# Substitutions in a nanobody against a CENP-V/GFA domain-containing protein

The target is a CENP-V/GFA domain-containing protein from Alphaproteobacteria.

Target sequence: MTRVFSGSCHCGSLGVRLRTTLAPSEFVPRRDSCGFCLRHAARVISDPKGWLEIAAPREATPYRFGMGITDFHLCPRCGCFVAASWIDGDHLFGVVNVNALDERDAFSAAPVITDFDAETRAEREGRRRRGWTPGRLAR

Starting nanobody, numbered sequentially rather than by an antibody scheme: QLQLVESGGGLVQAGGSMRLSCAASHSIIGAFMGWHRQAPGKQRELVAAIRWEETKYDDSVKGRFTISRDNTKNTVYLQMNSLKVEDTAVYYCARAILGRGKKIYYWGQGTQVTVSS

This is the structural model for those sequences.
Amino acid sequence: MTRVFSGSCHCGSLGVRLRTTLAPSEFVPRRDSCGFCLRHAARVISDPKGWLEIAAPREATPYRFGMGITDFHLCPRCGCFVAASWIDGDHLFGVVNVNALDERDAFSAAPVITDFDAETRAEREGRRRRGWTPGRLAR
Amino acid sequence: QLQLVESGGGLVQAGGSMRLSCAASHSIIGAFMGWHRQAPGKQRELVAAIRWEETKYDDSVKGRFTISRDNTKNTVYLQMNSLKVEDTAVYYCARAILGRGKKIYYWGQGTQVTVSS
């Protein structure tokens, strides 16, 4: 059964939609131990068999740090972190911050802390190809 | 600063149709958008609301009015058919965000709709 989980930043200027066959209880949210994710209390999920749409206006510039390969989509008006994405050639892969979803409370599993600081760039890219959600940046 | 600009109002005979537009200065992609109206001497009341594909209508307009949106133009529409004299009001575009258990509304200037018999 295909489900669509919709969400946005607080003010509504950024949107996200996750299409998946998984129920909320089948997700285990992740929190990367990096300082960015900790500051946002992020709870990210992905589904490599799903589809993620990140809807951002043209003037919204994603935030980047570290290796510079990850676009962190924050609303420039209200500051909410809604999704992160990575471009691999012509393909976009992403994760969604469950806190931005309308049904956020249904994703009730405690987040698992992850630590990817020891990864090379190639290892990070490979992990994301296998585990992140294919999708697109939409207007 | 967020701006909402309504257009399309005017004078129409009962039974006629009219389409209102609301252009927003900011993205409406995930926003709670709606139309409210205020007749003379009455409180402002919700007419229709939209977010994503979900719509809500006041019972007095169901089947006659349709709310829609175009995210690429940051515009919300209200198609009003089978207009009645009691539909006469100033129509306001609204964008809402959720505060602490309350909606916080941002309003346009309003556009007059007058339905004559």
């Amino acid at each position: 059964m295909t489900r669509v989980f919709s969400g946005s930043c607080h003010c509504g200027s950024l949107g996200v939609r996750l299409r998946t066959t998984l129920a909320p209880s089948e997700f285990v949210p992740r929190r990367d131990s990096c300082g960015f994710c900790l500051r946002h209390a992020a709870r990210v999920i992905s589904d490599p068999k799903g589809w993620l749409e990140i809807a951002a206006p043209r003037e919204a510039t994603p935030y980047r740090f570290g290796m510079g390969i990850t676009d962190f989509h924050l609303c420039p008006r209200c500051g909410c972190f809604v999704a992160a994405s990575w471009i691999d050639g012509d393909h976009l892969f992403g994760v969604v911050n469950v806190n931005a979803l309308d049904e956020r409370d249904a994703f009730s599993a405690a987040p698992v802390i992850t630590d990817f600081d020891a990864e090379t760039r190639a290892e990070r890219e490979g992990r994301r190809r296998r585990g992140w959600t294919p999708g697109r940046l939409a207007r | 600063q967020l701006q909402l600009v309504e257009s399309g109002g005017g004078l129409v005979q009962a039974g006629g149709s009219m389409r209102l537009s609301c252009a927003a200065s900011h993205s409406i992609i995930g926003a709670f958008m709606g139309w409210h109206r205020q007749a003379p001497g009455k409180q402002r009341e919700l007419v229709a609301a939209i977010r994503w594909e979900e719509t809500k209508y006041d019972d007095s307009v169901k089947g006659r009015f349709t709310i829609s949106r175009d995210n690429t133009k940051n515009t919300v529409y209200l198609q009003m058919n089978s207009l009645k004299v009691e539909d006469t009001a100033v129509y306001y575009c609204a964008r809402a965000i959720l505060g602490r258990g309350k909606k916080i509304y941002y309003w346009g200037q309003g556009t007059q709709v007058t339905v004559s018999s």

Every structure and binding outcome described here comes from computational prediction, not measurement.

1. The substitution I29V, in the binder's CDR1, is predicted to be neutral, so the starting nanobody remains the reference against which mutants are compared. Ile29 rests against target Ala55, and valine keeps that contact while also touching target Leu14. Both side chains are branched and hydrophobic, which probably explains why one can stand in for the other.

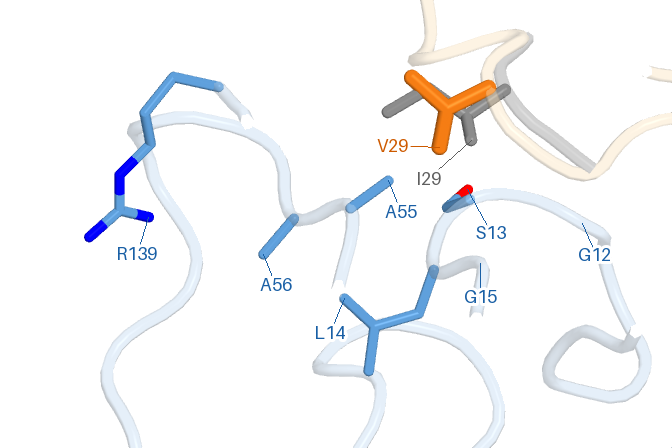
I29V near target Leu14 and Ala55, with the old side chain in gray, the new one in orange and target residues in blue. The close-ups each come from a single predicted structure, whose polar contacts are dashed; the text follows the consensus of the predictions, so the two can differ.

2. S27N, also in CDR1, is predicted to destabilize the complex and is dropped. Binder Ser27 hydrogen-bonds to the backbone of target Ser13 and fits against that residue and Pro57. The mutant cannot be placed reliably on the target, so its contacts are unknown, but asparagine may be too large for this spot.

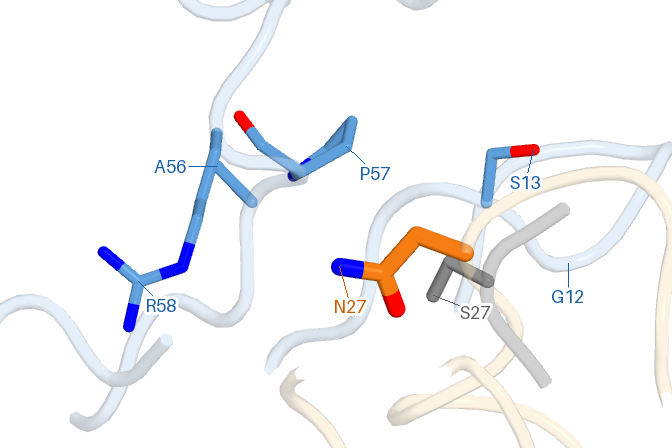
S27N beside target Ser13 and Pro57.

3. In CDR2, W52Y is predicted to stabilize the complex, and this mutant becomes the reference. Tryptophan lies across target strand residues Gly15, Val16 and Arg17. Tyrosine keeps the Arg17 contact, touches target Ser6 and hydrogen-bonds to the backbones of Gly7 and Val16. The smaller ring may fit these strands better, though this comparison cannot separate shape from hydrogen bonding.

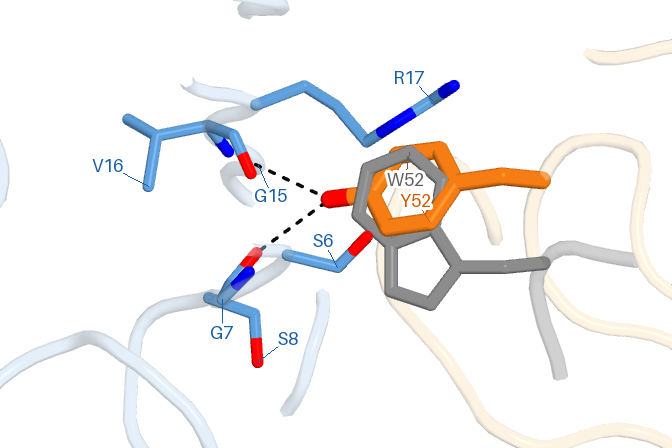
W52Y with target Ser6, Gly7, Val16 and Arg17.

4. Removing the hydroxyl with Y52F is predicted to be neutral, and the reference keeps tyrosine. Phenylalanine contacts target Ser6, Gly15 and Arg17 without either hydrogen bond, while binder Ile97 shifts from target His10 to Cys11. Since those bonds appear dispensable, the advantage over tryptophan more likely comes from the fit of a single aromatic ring.

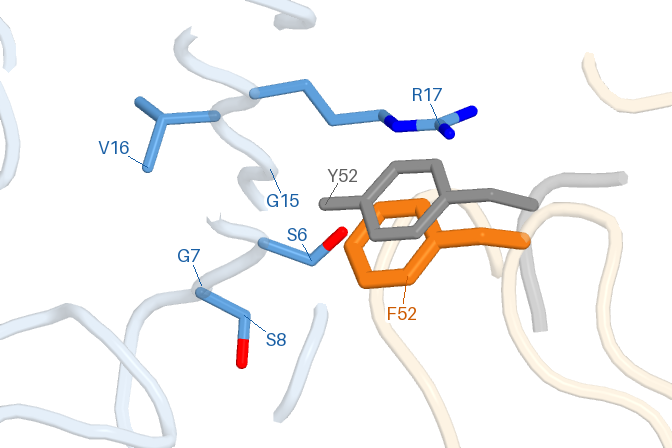
Y52F with target Ser6, Gly15 and Arg17.

5. Together, G30L in CDR1 and R51K in CDR2 are predicted to be strongly deleterious, and neither is kept. Binder Gly30 makes a backbone-to-backbone hydrogen bond with target Gly12, while Arg51 hydrogen-bonds to target Ser8 and forms a salt bridge with Asp102. No dependable arrangement emerges for the mutant. Leucine might crowd the target, or lysine might fail to reach both of arginine's partners, but the effects cannot be separated.

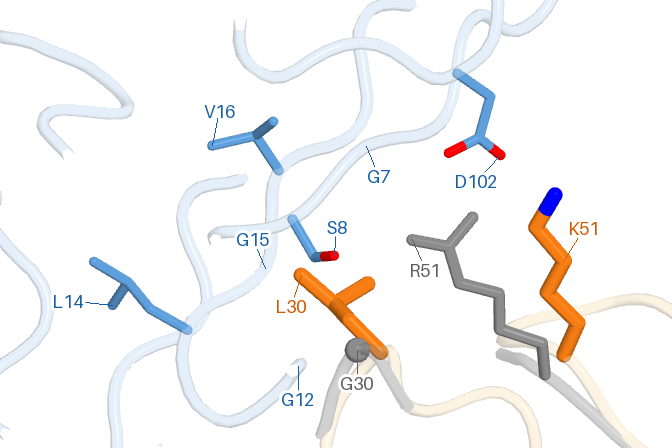
G30L and R51K laid onto the reference pose, near target Ser8, Gly12 and Asp102.

6. R51H alone is predicted to destabilize the complex severely, so arginine stays. The mutant's position on the target is uncertain. Histidine is shorter than arginine and usually uncharged, so it probably cannot maintain both the salt bridge to target Asp102 and the hydrogen bond to Ser8. Here the loss can be assigned to binder position 51.

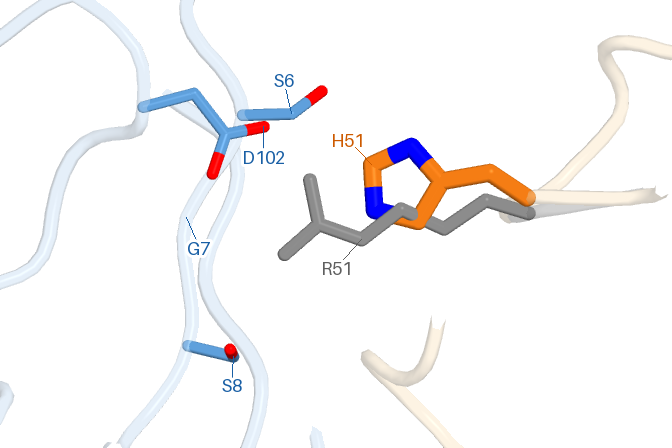
R51H near target Ser8 and Asp102.

7. The mutant combining S27D in CDR1 with R100Y in CDR3 is predicted to be highly deleterious and is set aside. Binder Ser27 sits against target Ser13 and Pro57, whereas Arg100 has no consistent partner on the target. Neither new residue can be located with confidence. Aspartate may be poorly suited to serine's close contact with the target backbone, although R100Y could also contribute.

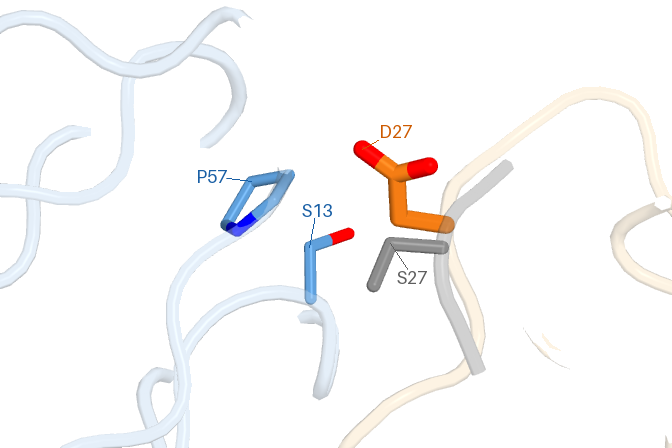
S27D beside target Ser13 and Pro57.

8. H26E, in CDR1, is predicted to be deleterious, leaving the reference unchanged. Binder His26 lies against target Arg77 and hydrogen-bonds to it. Glutamate stays in contact and forms a salt bridge instead, and binder Ile97 gains a contact with target Cys11. These contacts do not explain the loss, a reminder that pairing opposite charges need not improve an interface.

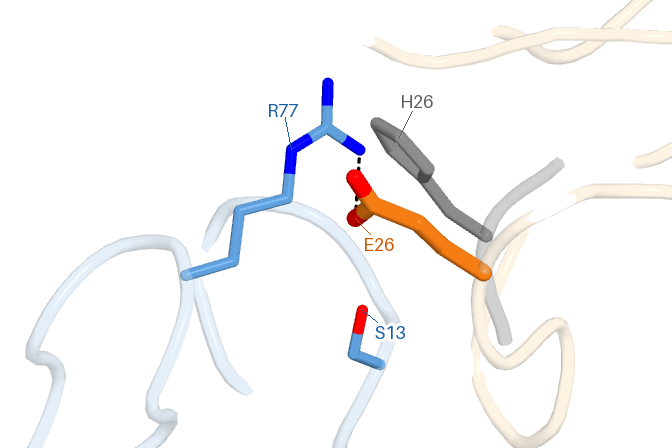
H26E with target Ser13 and Arg77.

9. In CDR3, G99E is predicted to be beneficial and joins Tyr52 in the reference. Glycine makes no lasting contact with the target, but glutamate reaches target His10 and hydrogen-bonds to it. The gain plausibly comes from adding a polar interaction with this loop at a position that had no contact to give up.

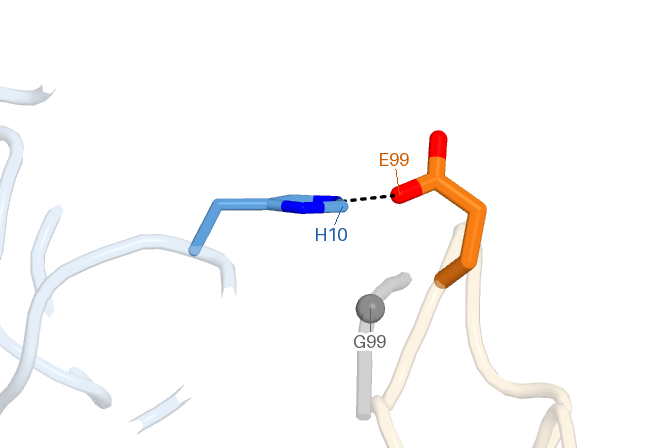
G99E beside target His10.

10. I29M in CDR1 and R95L in CDR3 are jointly predicted to stabilize the complex, and both are carried forward. In the outgoing reference, binder Ile29 touches target Ala55, Ala56, Pro57 and Arg139; the longer, more flexible methionine keeps these and adds Ala138. Leu95 gives up arginine's hydrogen bond to the backbone of target Cys11 and only grazes that residue. The backbone of binder Ser27 also gains a hydrogen bond to target Ser13. This mutant alone cannot show which substitution helps.

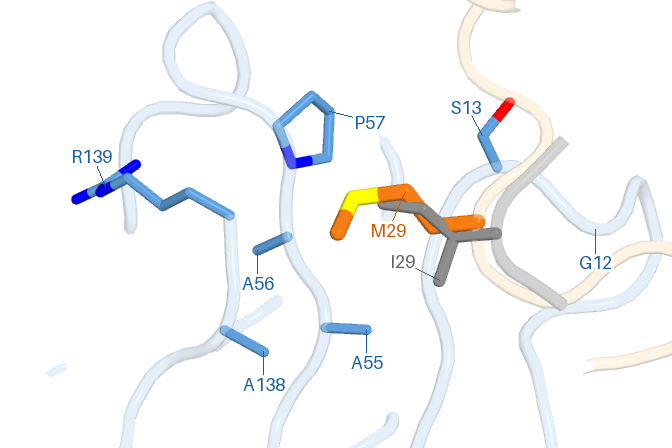
I29M among target Ala55, Ala56, Pro57, Ala138 and Arg139.

11. Pairing G30D in CDR1 with I97L in CDR3 is predicted to destabilize the complex greatly, and the pair is discarded. In the reference, binder Gly30 bonds to the backbone of target Gly12 and Ile97 leans on target His10. The mutant yields no trustworthy placement. A charge so near the target backbone may be costly, but leucine's different branching could matter too.

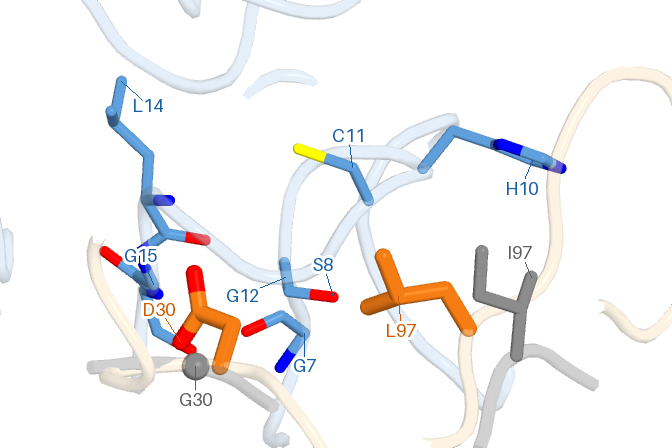
G30D and I97L laid onto the reference pose, near target Ser8, His10 and Gly12.

12. Restoring arginine with L95R is predicted to be neutral, so Leu95 stays. The hydrogen bond to the backbone of target Cys11 returns, while the one from the backbone of binder Ser27 to target Ser13 disappears, perhaps an even trade. Because either residue serves at position 95, the benefit in mutant 10 most likely comes from Met29.

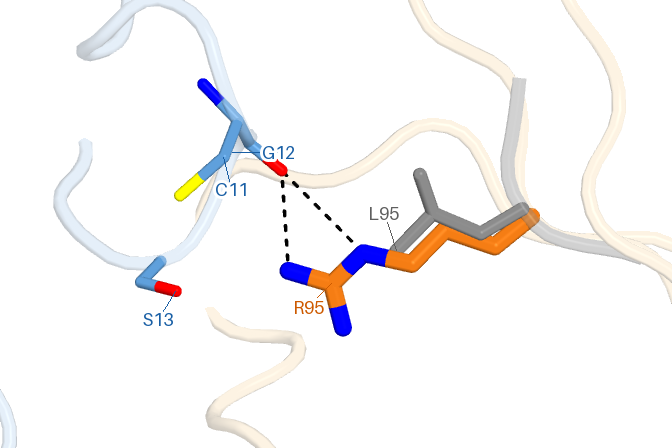
L95R near target Cys11, Gly12 and Ser13.

13. Two CDR1 substitutions, H26F and I28W, are predicted to be deleterious together and are not retained. Phenylalanine still touches target Arg77 but lacks histidine's hydrogen bond. Binder Ile28 only brushes target Gly12, and tryptophan only brushes Gly12 and Ser13.  Elsewhere, binder Met29 gains backbone hydrogen bonds to those two residues, and Tyr52 trades target Ser6 for Gly15. Binder Ser27 stops packing against Ser13, and Arg51 loses its bond to target Ser8. The larger rings may reseat the binder unfavorably, though neither can be singled out.

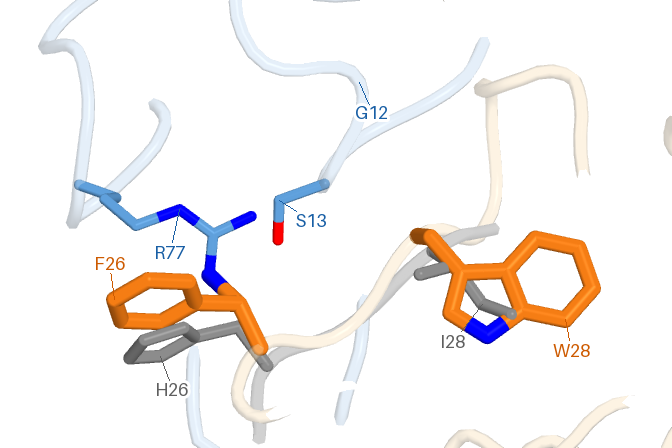
H26F and I28W with target Gly12, Ser13 and Arg77.

14. H26Y with A31L, again both in CDR1, is predicted to destabilize the complex sharply, and the reference stands. Tyrosine loses the hydrogen bond to target Arg77, bonds to the backbone of Cys11 and touches Cys11, Ser13 and Arg77. Leucine contacts target Ser8 and Gly12 but loses alanine's backbone bond to Gly12. Binder Ile28 and Met29 gain contacts along this target loop, yet Ser27 loses its packing and its bond to the Ser13 backbone, and Arg51 its bond to Ser8. The added bulk seems to displace interactions worth more than those it creates.

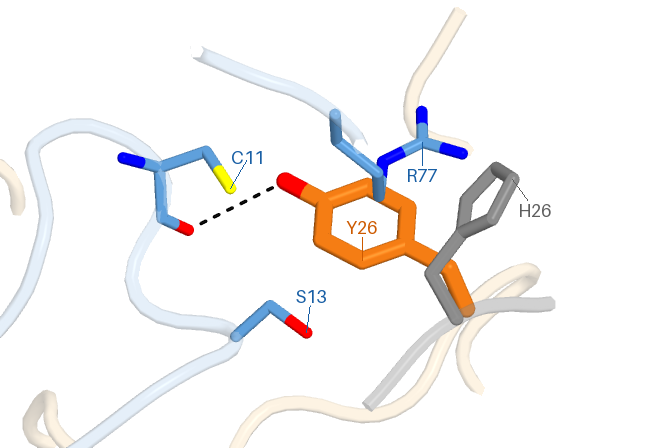
H26Y with target Cys11, Ser13 and Arg77.

15. G30A is predicted to leave the stability of the complex essentially unchanged, and glycine is retained. Alanine preserves the backbone hydrogen bond with target Gly12 and adds packing against Ser8 and Gly12. Binder position 30 therefore appears to have room for a methyl group, so any difficulty with leucine or aspartate would reflect size or charge rather than a strict need for glycine.

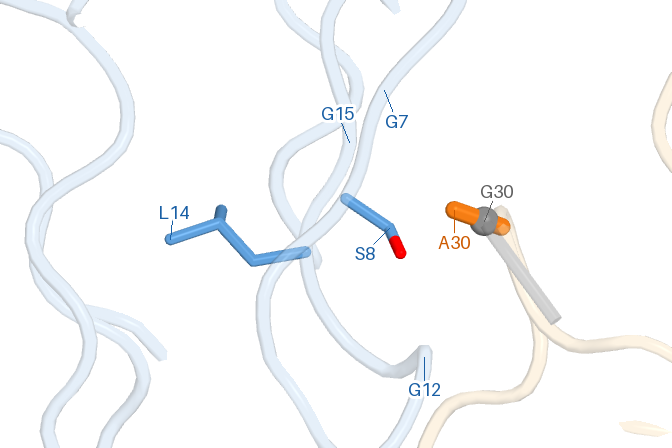
G30A near target Ser8 and Gly12.

16. Combining I28L in CDR1 with R51Y in CDR2 is predicted to be strongly deleterious, and neither enters the reference. The mutant's binding geometry is unresolved. Binder Ile28 has only a glancing contact with target Gly12, whereas Arg51 engages target Ser8 and Asp102. Given mutant 6, losing arginine is the likelier cause, although I28L is not tested alone.

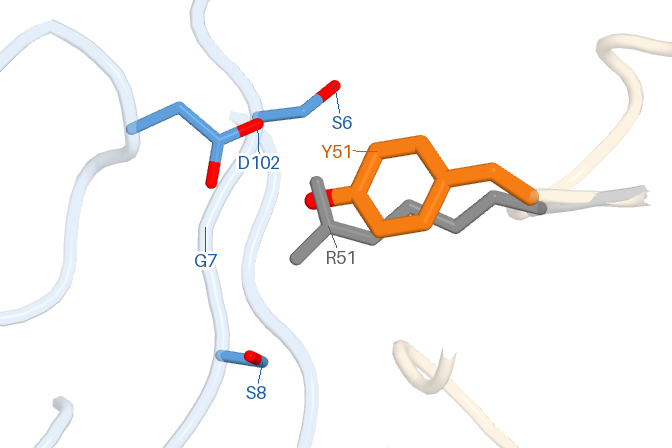
R51Y laid onto the reference pose, near target Ser8 and Asp102.

The best design overall is mutant 10, which carries I29M, W52Y, R95L and G99E. It is predicted to form a much more stable complex than the starting nanobody, and its interface is modelled with moderate confidence.

Final sequence: QLQLVESGGGLVQAGGSMRLSCAASHSIMGAFMGWHRQAPGKQRELVAAIRYEETKYDDSVKGRFTISRDNTKNTVYLQMNSLKVEDTAVYYCALAILERGKKIYYWGQGTQVTVSS

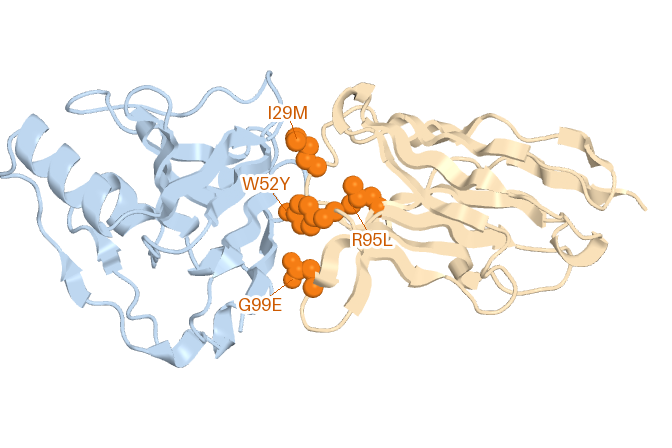
The whole final complex, with the target in pale blue, the binder in pale orange and the side chains that differ from the start as orange spheres.

Against this target, the predictions favor a CDR1 that lies close to the loop containing target Gly12 and Ser13. That suggests small binder residues: serine at 27, glycine or alanine at 30, and alanine at 31. Histidine is preferred at 26, opposite target Arg77. Position 29 suits a hydrophobic side chain, with methionine apparently best at spanning the target surface from Ala55 and Pro57 to Ala138.

In CDR2, the predictions favor Arg51 for target Ser8 and Asp102, and tyrosine or phenylalanine at 52 against the target strands. Binder Glu53 forms a salt bridge with target Arg17 but is never varied. In CDR3, Ile97 supplies packing and Glu99 a hydrogen bond to target His10, while position 95 accepts leucine or arginine.

The predictions argue against replacing binder Arg51, and against glutamate at 26, asparagine at 27 or tryptophan at 52. Larger aromatics at 26 or 28, aspartate at 27 or 30, and leucine at 30 or 31 also look unfavorable, though that evidence comes only from double mutants.